The target was a DUF4258 domain-containing protein from a Candidatus Woesearchaeota archaeon.

Target sequence: MGDIYFEGKQIVIKVHAIKRARQRNIAFPDHVFTVLKTGKVYRFGKQGIKFISRSKRGSIICVGEDLGQVIIIKTIERGN

Starting nanobody (VHH), numbered sequentially along the chain: QVQLQESGGGLVQAGGSLRLSCAASGRTDDIYAMGWFRQAPGKEREFVATIRWSDGSTYYTDSVKGRFTISRDNAKNTVYLQMNSLKPDDTAVYYCAASNTVGPPELFPGVVDYWGQGTQVTVSS

This is the structural model for those sequences.
């Protein structure tokens, strides 16, 4: 499993977010890593960050926080 | 939900050795990595070593490479830190850490989910 970076920061992912993603038929690592590498990026609040990828099957959203040295993904969701 | 219990700290002369242990209990299913941090007086808590559950890979801060070895037992959820060739600069409170976060083996304080209470290591000259 390779490292993923965004703007020079490592991305780490909560185990529970991965478990929930699998329960929702979101492939890990492959599909989640594609969202993180190529998805649109939105910042919100003090340190919130989202990565969103849209397809014919709906969207996949990775939500987390930019902690300065590292980005932590806390939630992986399927959107409309 | 996870309790971490350190043991094995103490007073030792420079050049000596100590072995720290950390046992994890409770809801340990999501632990992805365990490791050690230390905090000397007047300094920030710093990373020492980690071992990743998925593949057993280890990572060490530069100042302890070649002297410290992190390992886990075959029974899950216990890690050890073997500390050899101890120096006065190694004096610190050593904290066990565990993370429910998938990623590279190096841990940052912000991604640690559980901390132990700490065990004192004192290295006399």
């Amino acid at each position: 499993m390779g490292d993923i970076y965004f703007e020079g920061k490592q991305i780490v992912i909560k185990v529970h977010a991965i478990k929930r993603a699998r329960q929702r038929n979101i492939a890990f690592p492959d599909h989640v890593f594609t969202v993180l590498k190529t998805g649109k990026v939105y910042r919100f609040g003090k340190q919130g960050i989202k990565f969103i990828s849209r397809s014919k099957r709906g969207s996949i959203i990775c939500v987390g926080e930019d902690l300065g040295q590292v980005i932590i993904i806390k939630t992986i969701e399927r959107g409309n | 939900q996870v309790q971490l219990q350190e043991s094995g700290g103490g007073l030792v002369q420079a050049g000596g050795s100590l072995r720290l242990s950390c046992a994890a209990s409770g809801r340990t299913d999501d632990i992805y990595a365990m490791g050690w941090f230390r905090q000397a007086p007047g300094k920030e808590r710093e990373f020492v070593a980690t071992i990743r559950w998925s593949d057993g890979s280890t990572y060490y801060t530069d100042s302890v490479k070649g002297r410290f070895t992190i390992s886990r037992d075959n029974a899950k959820n216990t890690v050890y830190l073997q500390m050899n060739s101890l120096k006065p600069d190694d004096t610190a409170v050593y904290y066990c850490a565990a993370s429910n976060t998938v990623g590279p083996p190096e841990l940052f304080p912000g991604v640690v989910d559980y901390w132990g209470q700490g065990t004192q290591v004192t290295v006399s000259s």

All structures and binding effects described here were computed rather than measured.

The first mutant changed L to V at position 107, a CDR3 site with no persistent target contact. The predictions left it about as potent a binder as its parent, the best design so far, which was retained. V107 lay against target Q10, V12 and V70, but binder T101 and F108 each lost a contact, so gains and losses may have cancelled.

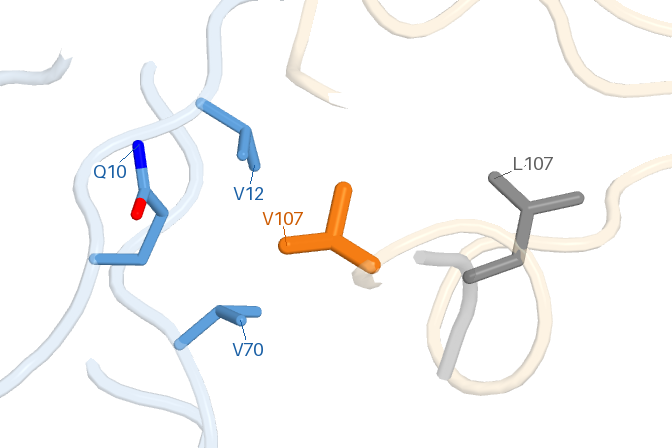
L to V at position 107 near target Q10, V12 and V70, with the old side chain gray, the new one orange and target residues blue. These views use one predicted model apiece and draw its polar contacts as dashes; only those that persist from model to model count as bonds in the text.

The next mutant combined T to D at position 101 with F to Q at position 108. In CDR3, T101 had rested against target V12 and I13, and F108 against Q69 and V70. Relative to the parent, it was predicted to be a far poorer binder and was dropped. No reliable complex emerged, perhaps because both mutations brought more polar groups to largely nonpolar surfaces.

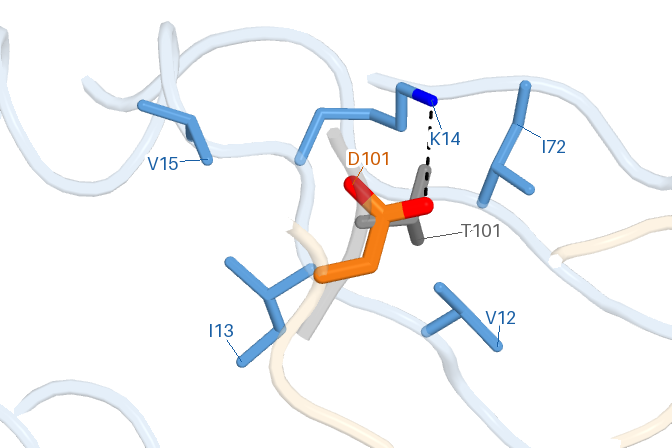
T to D at position 101, with target V12, I13, K14, V15 and I72.

G to L at position 110 replaced a CDR3 residue that only grazed target L67. Modelled binding improved, and this mutant became the parent. L110 met target Q69 and V70, while binder Y32 and V102 gained contact with target V15. The leucine probably covered surface that glycine could not reach.

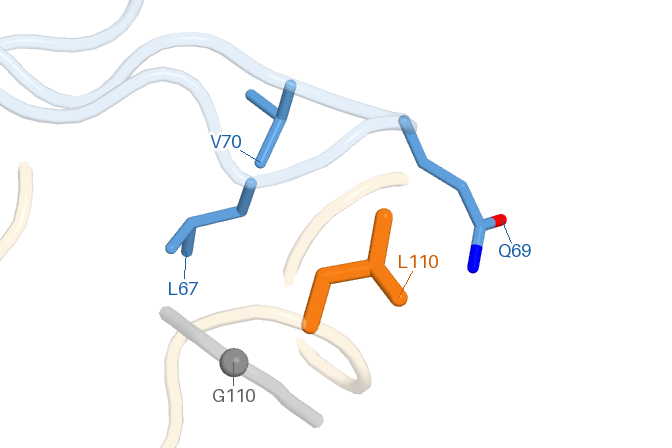
G to L at position 110, with target L67, Q69 and V70.

Y to V at position 32 was paired with T to I at position 101. Y32, in CDR1, had touched target V15, while T101 contacted V12 and hydrogen-bonded to K14. The prediction was a probable impairment, and the parent stood. V32 still met target V15, and I101 touched V12, K14 and I72 without the hydrogen bond. Binder V102 lost contact with V15, suggesting a shifted loop, though neither mutation could be singled out.

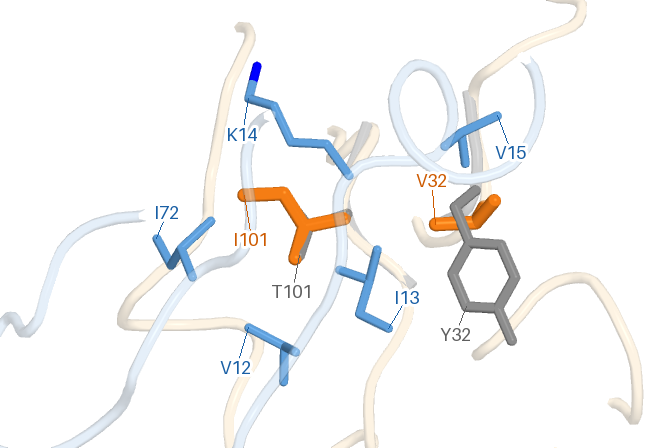
T to I at position 101 and Y to V at position 32, with target V12, I13, K14, V15 and I72.

D to R at position 30 altered a CDR1 residue that lay against target V15 and formed a salt bridge with K19. It was expected to weaken the complex greatly and was discarded. R30 merely brushed target V15 and H16. Reversing the charge removed the salt bridge and probably introduced repulsion from K19.

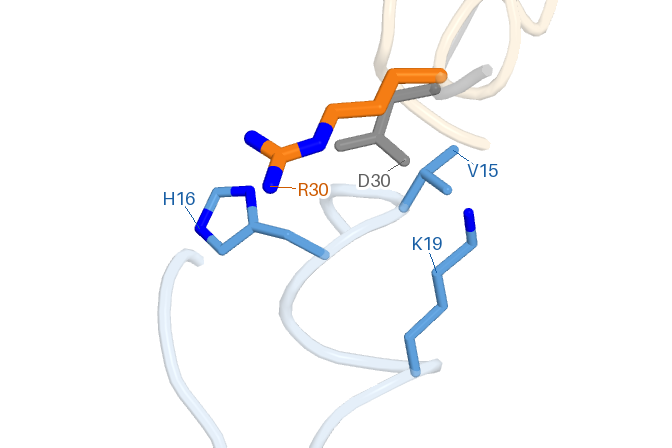
D to R at position 30, with target V15, H16 and K19.

L to Y at position 107 was evaluated with P to S at position 109. L107 now touched target Q10, whereas P109 had no lasting contact. The computed effect was favorable, and both were carried forward. Y107 reached target V70 as well as Q10, and S109 stayed off the target. The larger ring may have helped, but so might a more flexible loop.

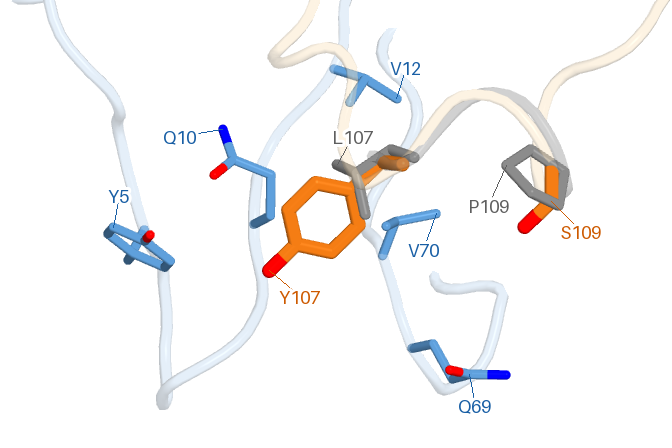
L to Y at position 107 and P to S at position 109, with target Y5, Q10, V12, Q69 and V70.

T to M at position 101 accompanied Y to F at position 107. T101 had contacted target V12 and hydrogen-bonded to K14, and Y107 had spanned Q10 and V70. The pair was predicted to render the binder far less potent and was not kept. M101 touched target V12, K14 and I72 without the hydrogen bond, while F107 retained only Q10. Methionine may have been too long for a site close to the target's strand.

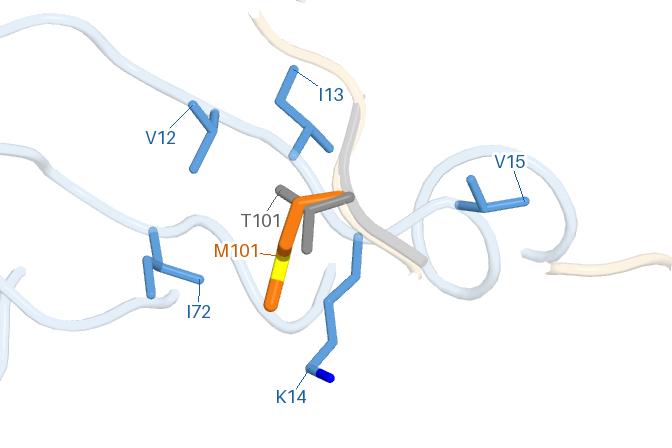
T to M at position 101, with target V12, I13, K14, V15 and I72.

Another mutant carried N to Y at position 100 and P to V at position 104, both in CDR3. N100 had shared a backbone hydrogen bond with target V15, and P104 had touched Q10. Compared with the parent, this made a much poorer predicted binder, which was set aside. Its placement on the target was uncertain. Added bulk or loss of the rigid proline could have disturbed the backbone pairing.

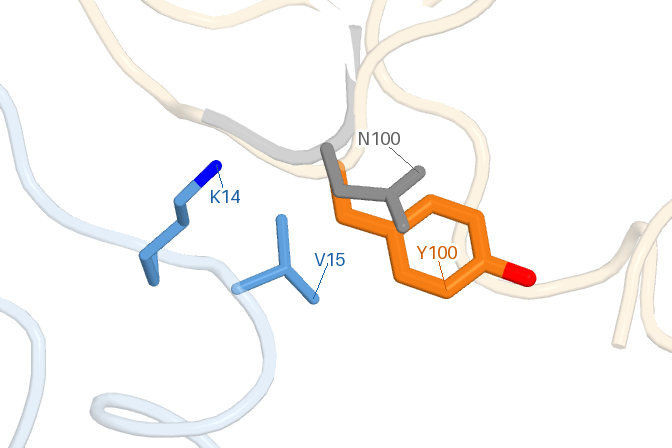
N to Y at position 100, with target K14 and V15.

T to Y at position 101 and Y to V at position 107 revisited the residues contacting target V12 and K14, and Q10 and V70, respectively. Modelled binding worsened sharply, leaving the parent in place. Y101 touched target V12 and K14 without hydrogen bonding, and V107 only skimmed Q10 and V12. Binder D30 lost contact with target V15, and binder R27 approached the like-charged K19, suggesting that the bulky ring had displaced the binder.

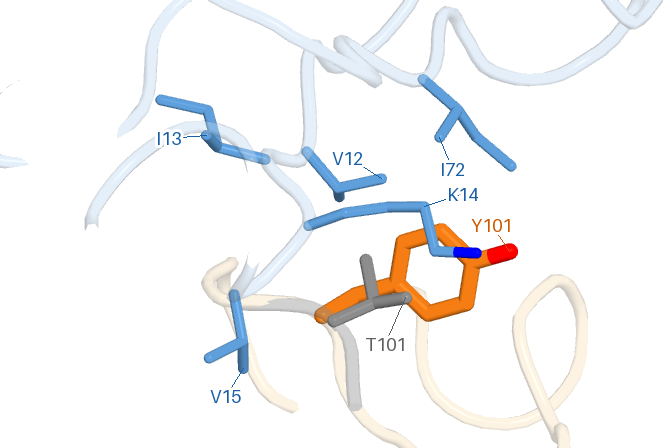
T to Y at position 101, with target V12, I13, K14, V15 and I72.

D to S at position 29 was combined with P to I at position 104. D29, in CDR1, had formed a salt bridge with target K19, and P104 had rested against Q10. The predictions indicated a severe impairment, and neither was adopted. No dependable binding arrangement was found. Lost charge attraction, a loosened CDR3 or both may have been responsible.

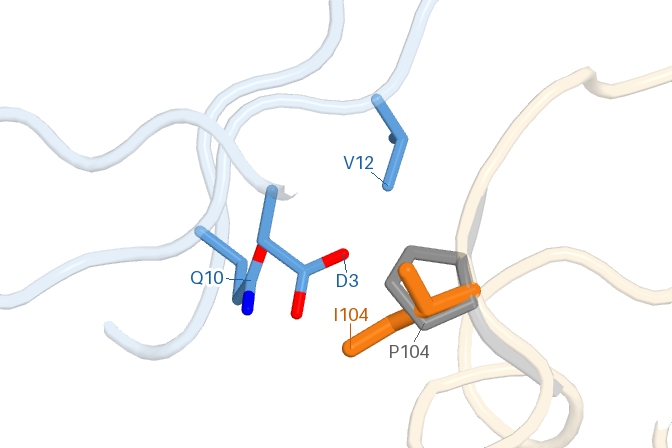
P to I at position 104, with target D3, Q10 and V12.

D to G at position 30 came with Y to F at position 32. D30 had contacted target V15 and paired with K19, while Y32 now only brushed V15. These mutations were expected to weaken the complex and were dropped. G30 and F32 both made marginal contact, and loss of the salt bridge was the likeliest cause.

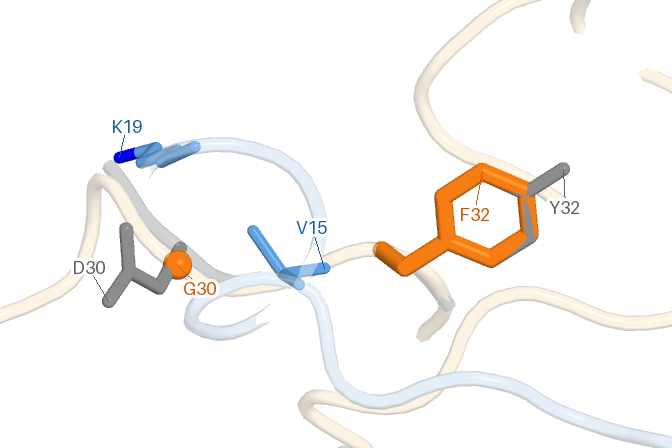
D to G at position 30 and Y to F at position 32, with target V15 and K19.

Y to F at position 32, beside target V15, was then evaluated with V to D at position 102. In CDR3, V102 had shared a backbone hydrogen bond with target I13 and rested against I18. The computed effect was strongly unfavorable, and the parent remained. The complex could not be modelled with confidence, plausibly because a charge was poorly tolerated against nonpolar I18.

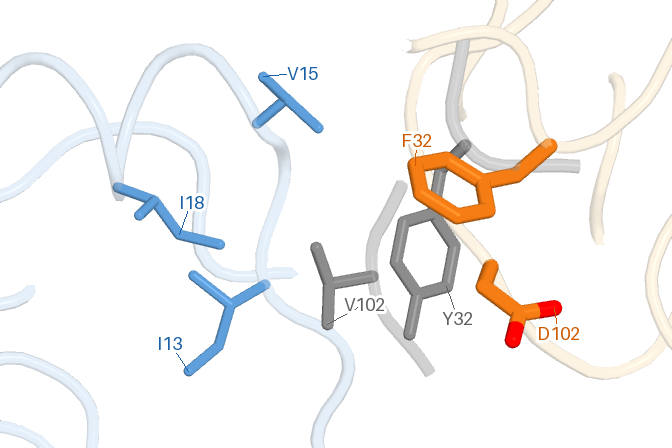
V to D at position 102 and Y to F at position 32, with target I13, V15 and I18.

E to R at position 106 joined Y to T at position 107. E106, in CDR3, had no persistent contact, and Y107 had touched target Q10 and V70. Together they were predicted to render the binder more potent, and the mutant became the parent. R106 formed a salt bridge with target D3 and hydrogen bonds to Y5 and Q10, while T107 met Q10 and V12. A positive charge probably suited D3 better, although the mutations were not tested separately.

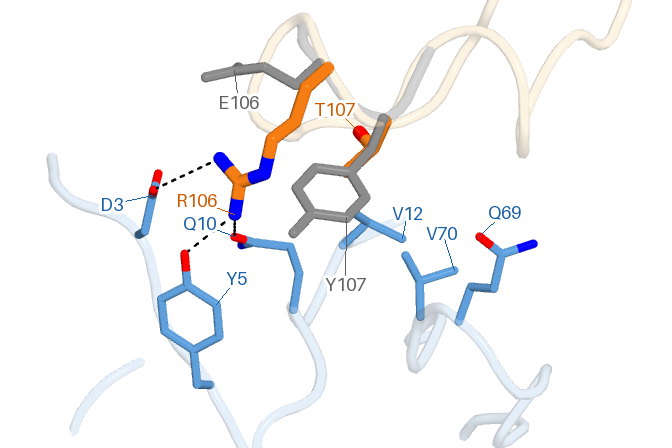
Y to T at position 107 and E to R at position 106, with target D3, Y5, Q10, V12, Q69 and V70.

A to R at position 33 was paired with T to V at position 101. A33, in CDR1, had no regular contact, while T101 touched target V12 and I72 and hydrogen-bonded to K14. Relative to the parent, the mutant was a better predicted binder and replaced it. R33 stayed off the target, and V101 kept V12 and I72 but lost the hydrogen bond. The contacts did not explain the gain, though valine, nonpolar and similar to threonine in size, may have fitted where larger residues did not.

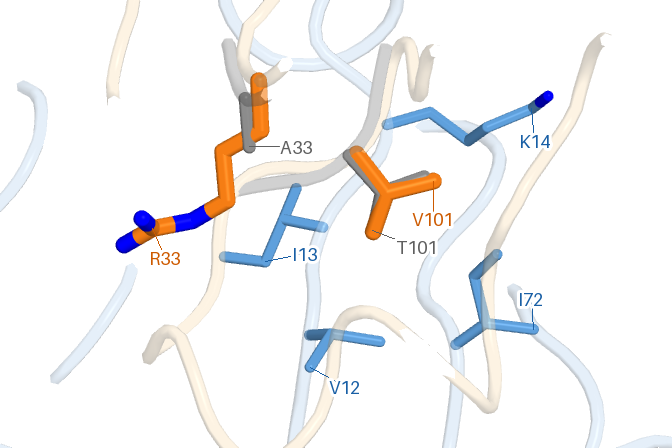
T to V at position 101 and A to R at position 33, with target V12, I13, K14 and I72.

D to Y at position 30 and P to Y at position 104 replaced residues contacting target V15 and K19, and Q10, respectively. Modelled binding worsened greatly, and both were discarded. Y30 lay against target H16 and K19 without a salt bridge, and Y104 hydrogen-bonded to G2 and D3. These new contacts apparently could not make up for the lost charge pair or proline.

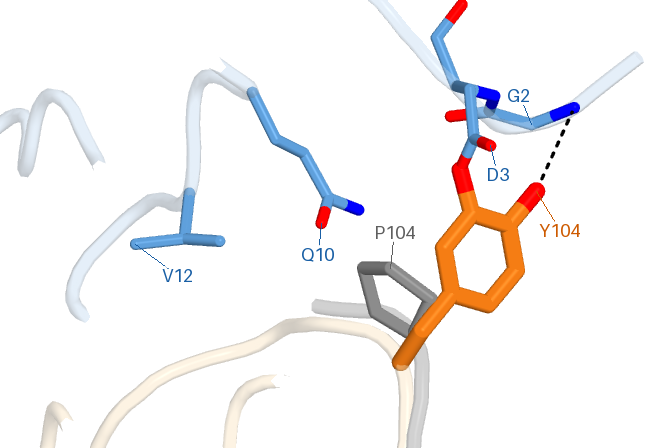
P to Y at position 104, with target G2, D3, Q10 and V12.

G to R at position 103 accompanied R to K at position 106. G103, in CDR3, had grazed target V12, while R106 engaged D3, Y5 and Q10. The prediction was a large impairment, and the parent was kept. No trustworthy complex was obtained. Arginine may have crowded the glycine site, and lysine offers fewer hydrogen-bonding options than the arginine it replaced.

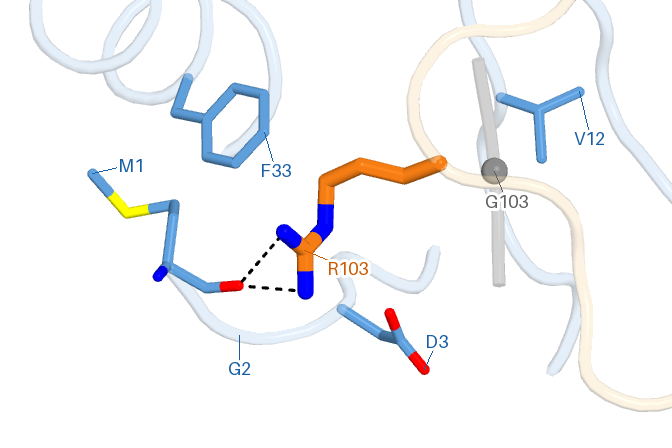
G to R at position 103, with target M1, G2, D3, V12 and F33.

G to L at position 103 changed the same lightly contacting glycine on its own. It was expected to weaken the complex and was not adopted. L103 lay against target V12, but binder R106 lost its hydrogen bond to Y5, and binder T107 exchanged its packing against Q10 and V12 for a hydrogen bond to Q10. A bulky side chain here probably distorted the loop.

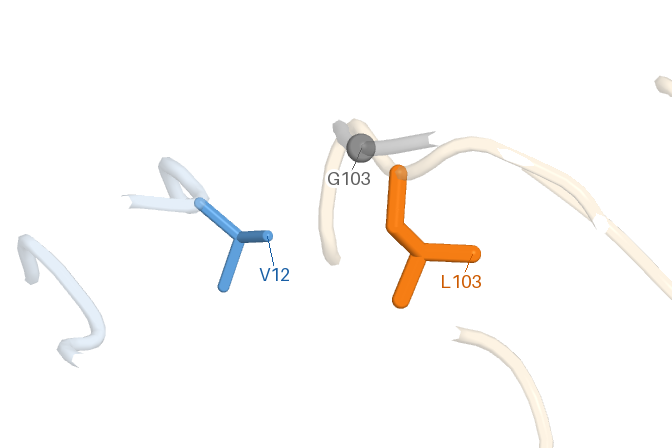
G to L at position 103, with target V12.

D to L at position 29 was evaluated with D to E at position 30. D29 now only brushed target K19, while D30 contacted V15 and formed the salt bridge with K19. The computed effect was neutral, so the parent stood. L29 had no lasting contact, and E30 touched target V15 and hydrogen-bonded to H16. That bond and the retained negative charge may have offset the lost salt bridge.

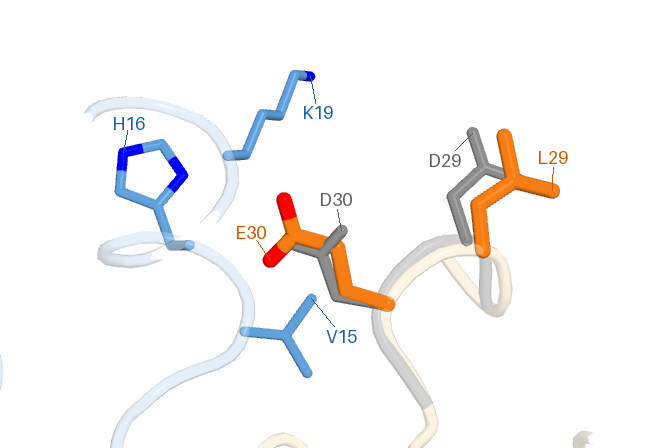
D to E at position 30 and D to L at position 29, with target V15, H16 and K19.

The best design overall carried R33, V101, R106, T107, S109 and L110. It was predicted to bind far better than the starting nanobody, with a confidently modelled interface.

Final sequence: QVQLQESGGGLVQAGGSLRLSCAASGRTDDIYRMGWFRQAPGKEREFVATIRWSDGSTYYTDSVKGRFTISRDNAKNTVYLQMNSLKPDDTAVYYCAASNVVGPPRTFSLVVDYWGQGTQVTVSS

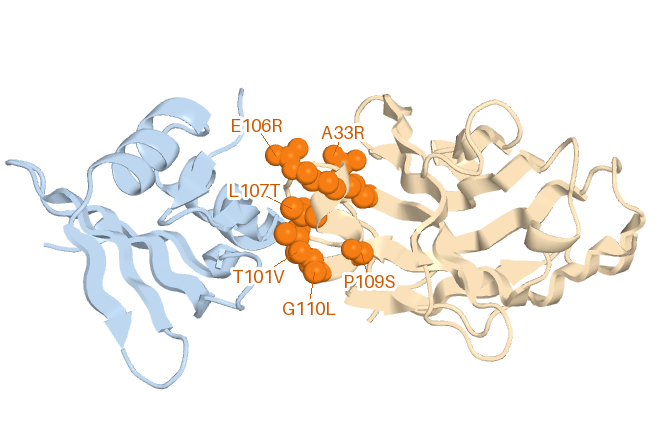
The final complex, with the target pale blue, the binder pale orange and side chains that differ from the start as orange spheres.

The predictions favored a CDR3 held by backbone hydrogen bonds from binder N100 and V102 to target V15 and I13. Compact nonpolar side chains suited position 101, against target V12 and I72, and position 102, against I18, while leucine at 110 added contact with Q69. Position 107 accepted varied residues near target Q10, V12 and V70. Complementary charges flanked this core: an acidic residue at binder position 30 near target K19, arginine at 106 facing D3, Y5 and Q10, and D113 paired with K14. The predictions argued against losing the negative charge at 30 or adding bulk at G103. Less certainly, since these mutations came in pairs, they also disfavored larger residues at 101, aspartate at 101 or 102, and replacement of P104.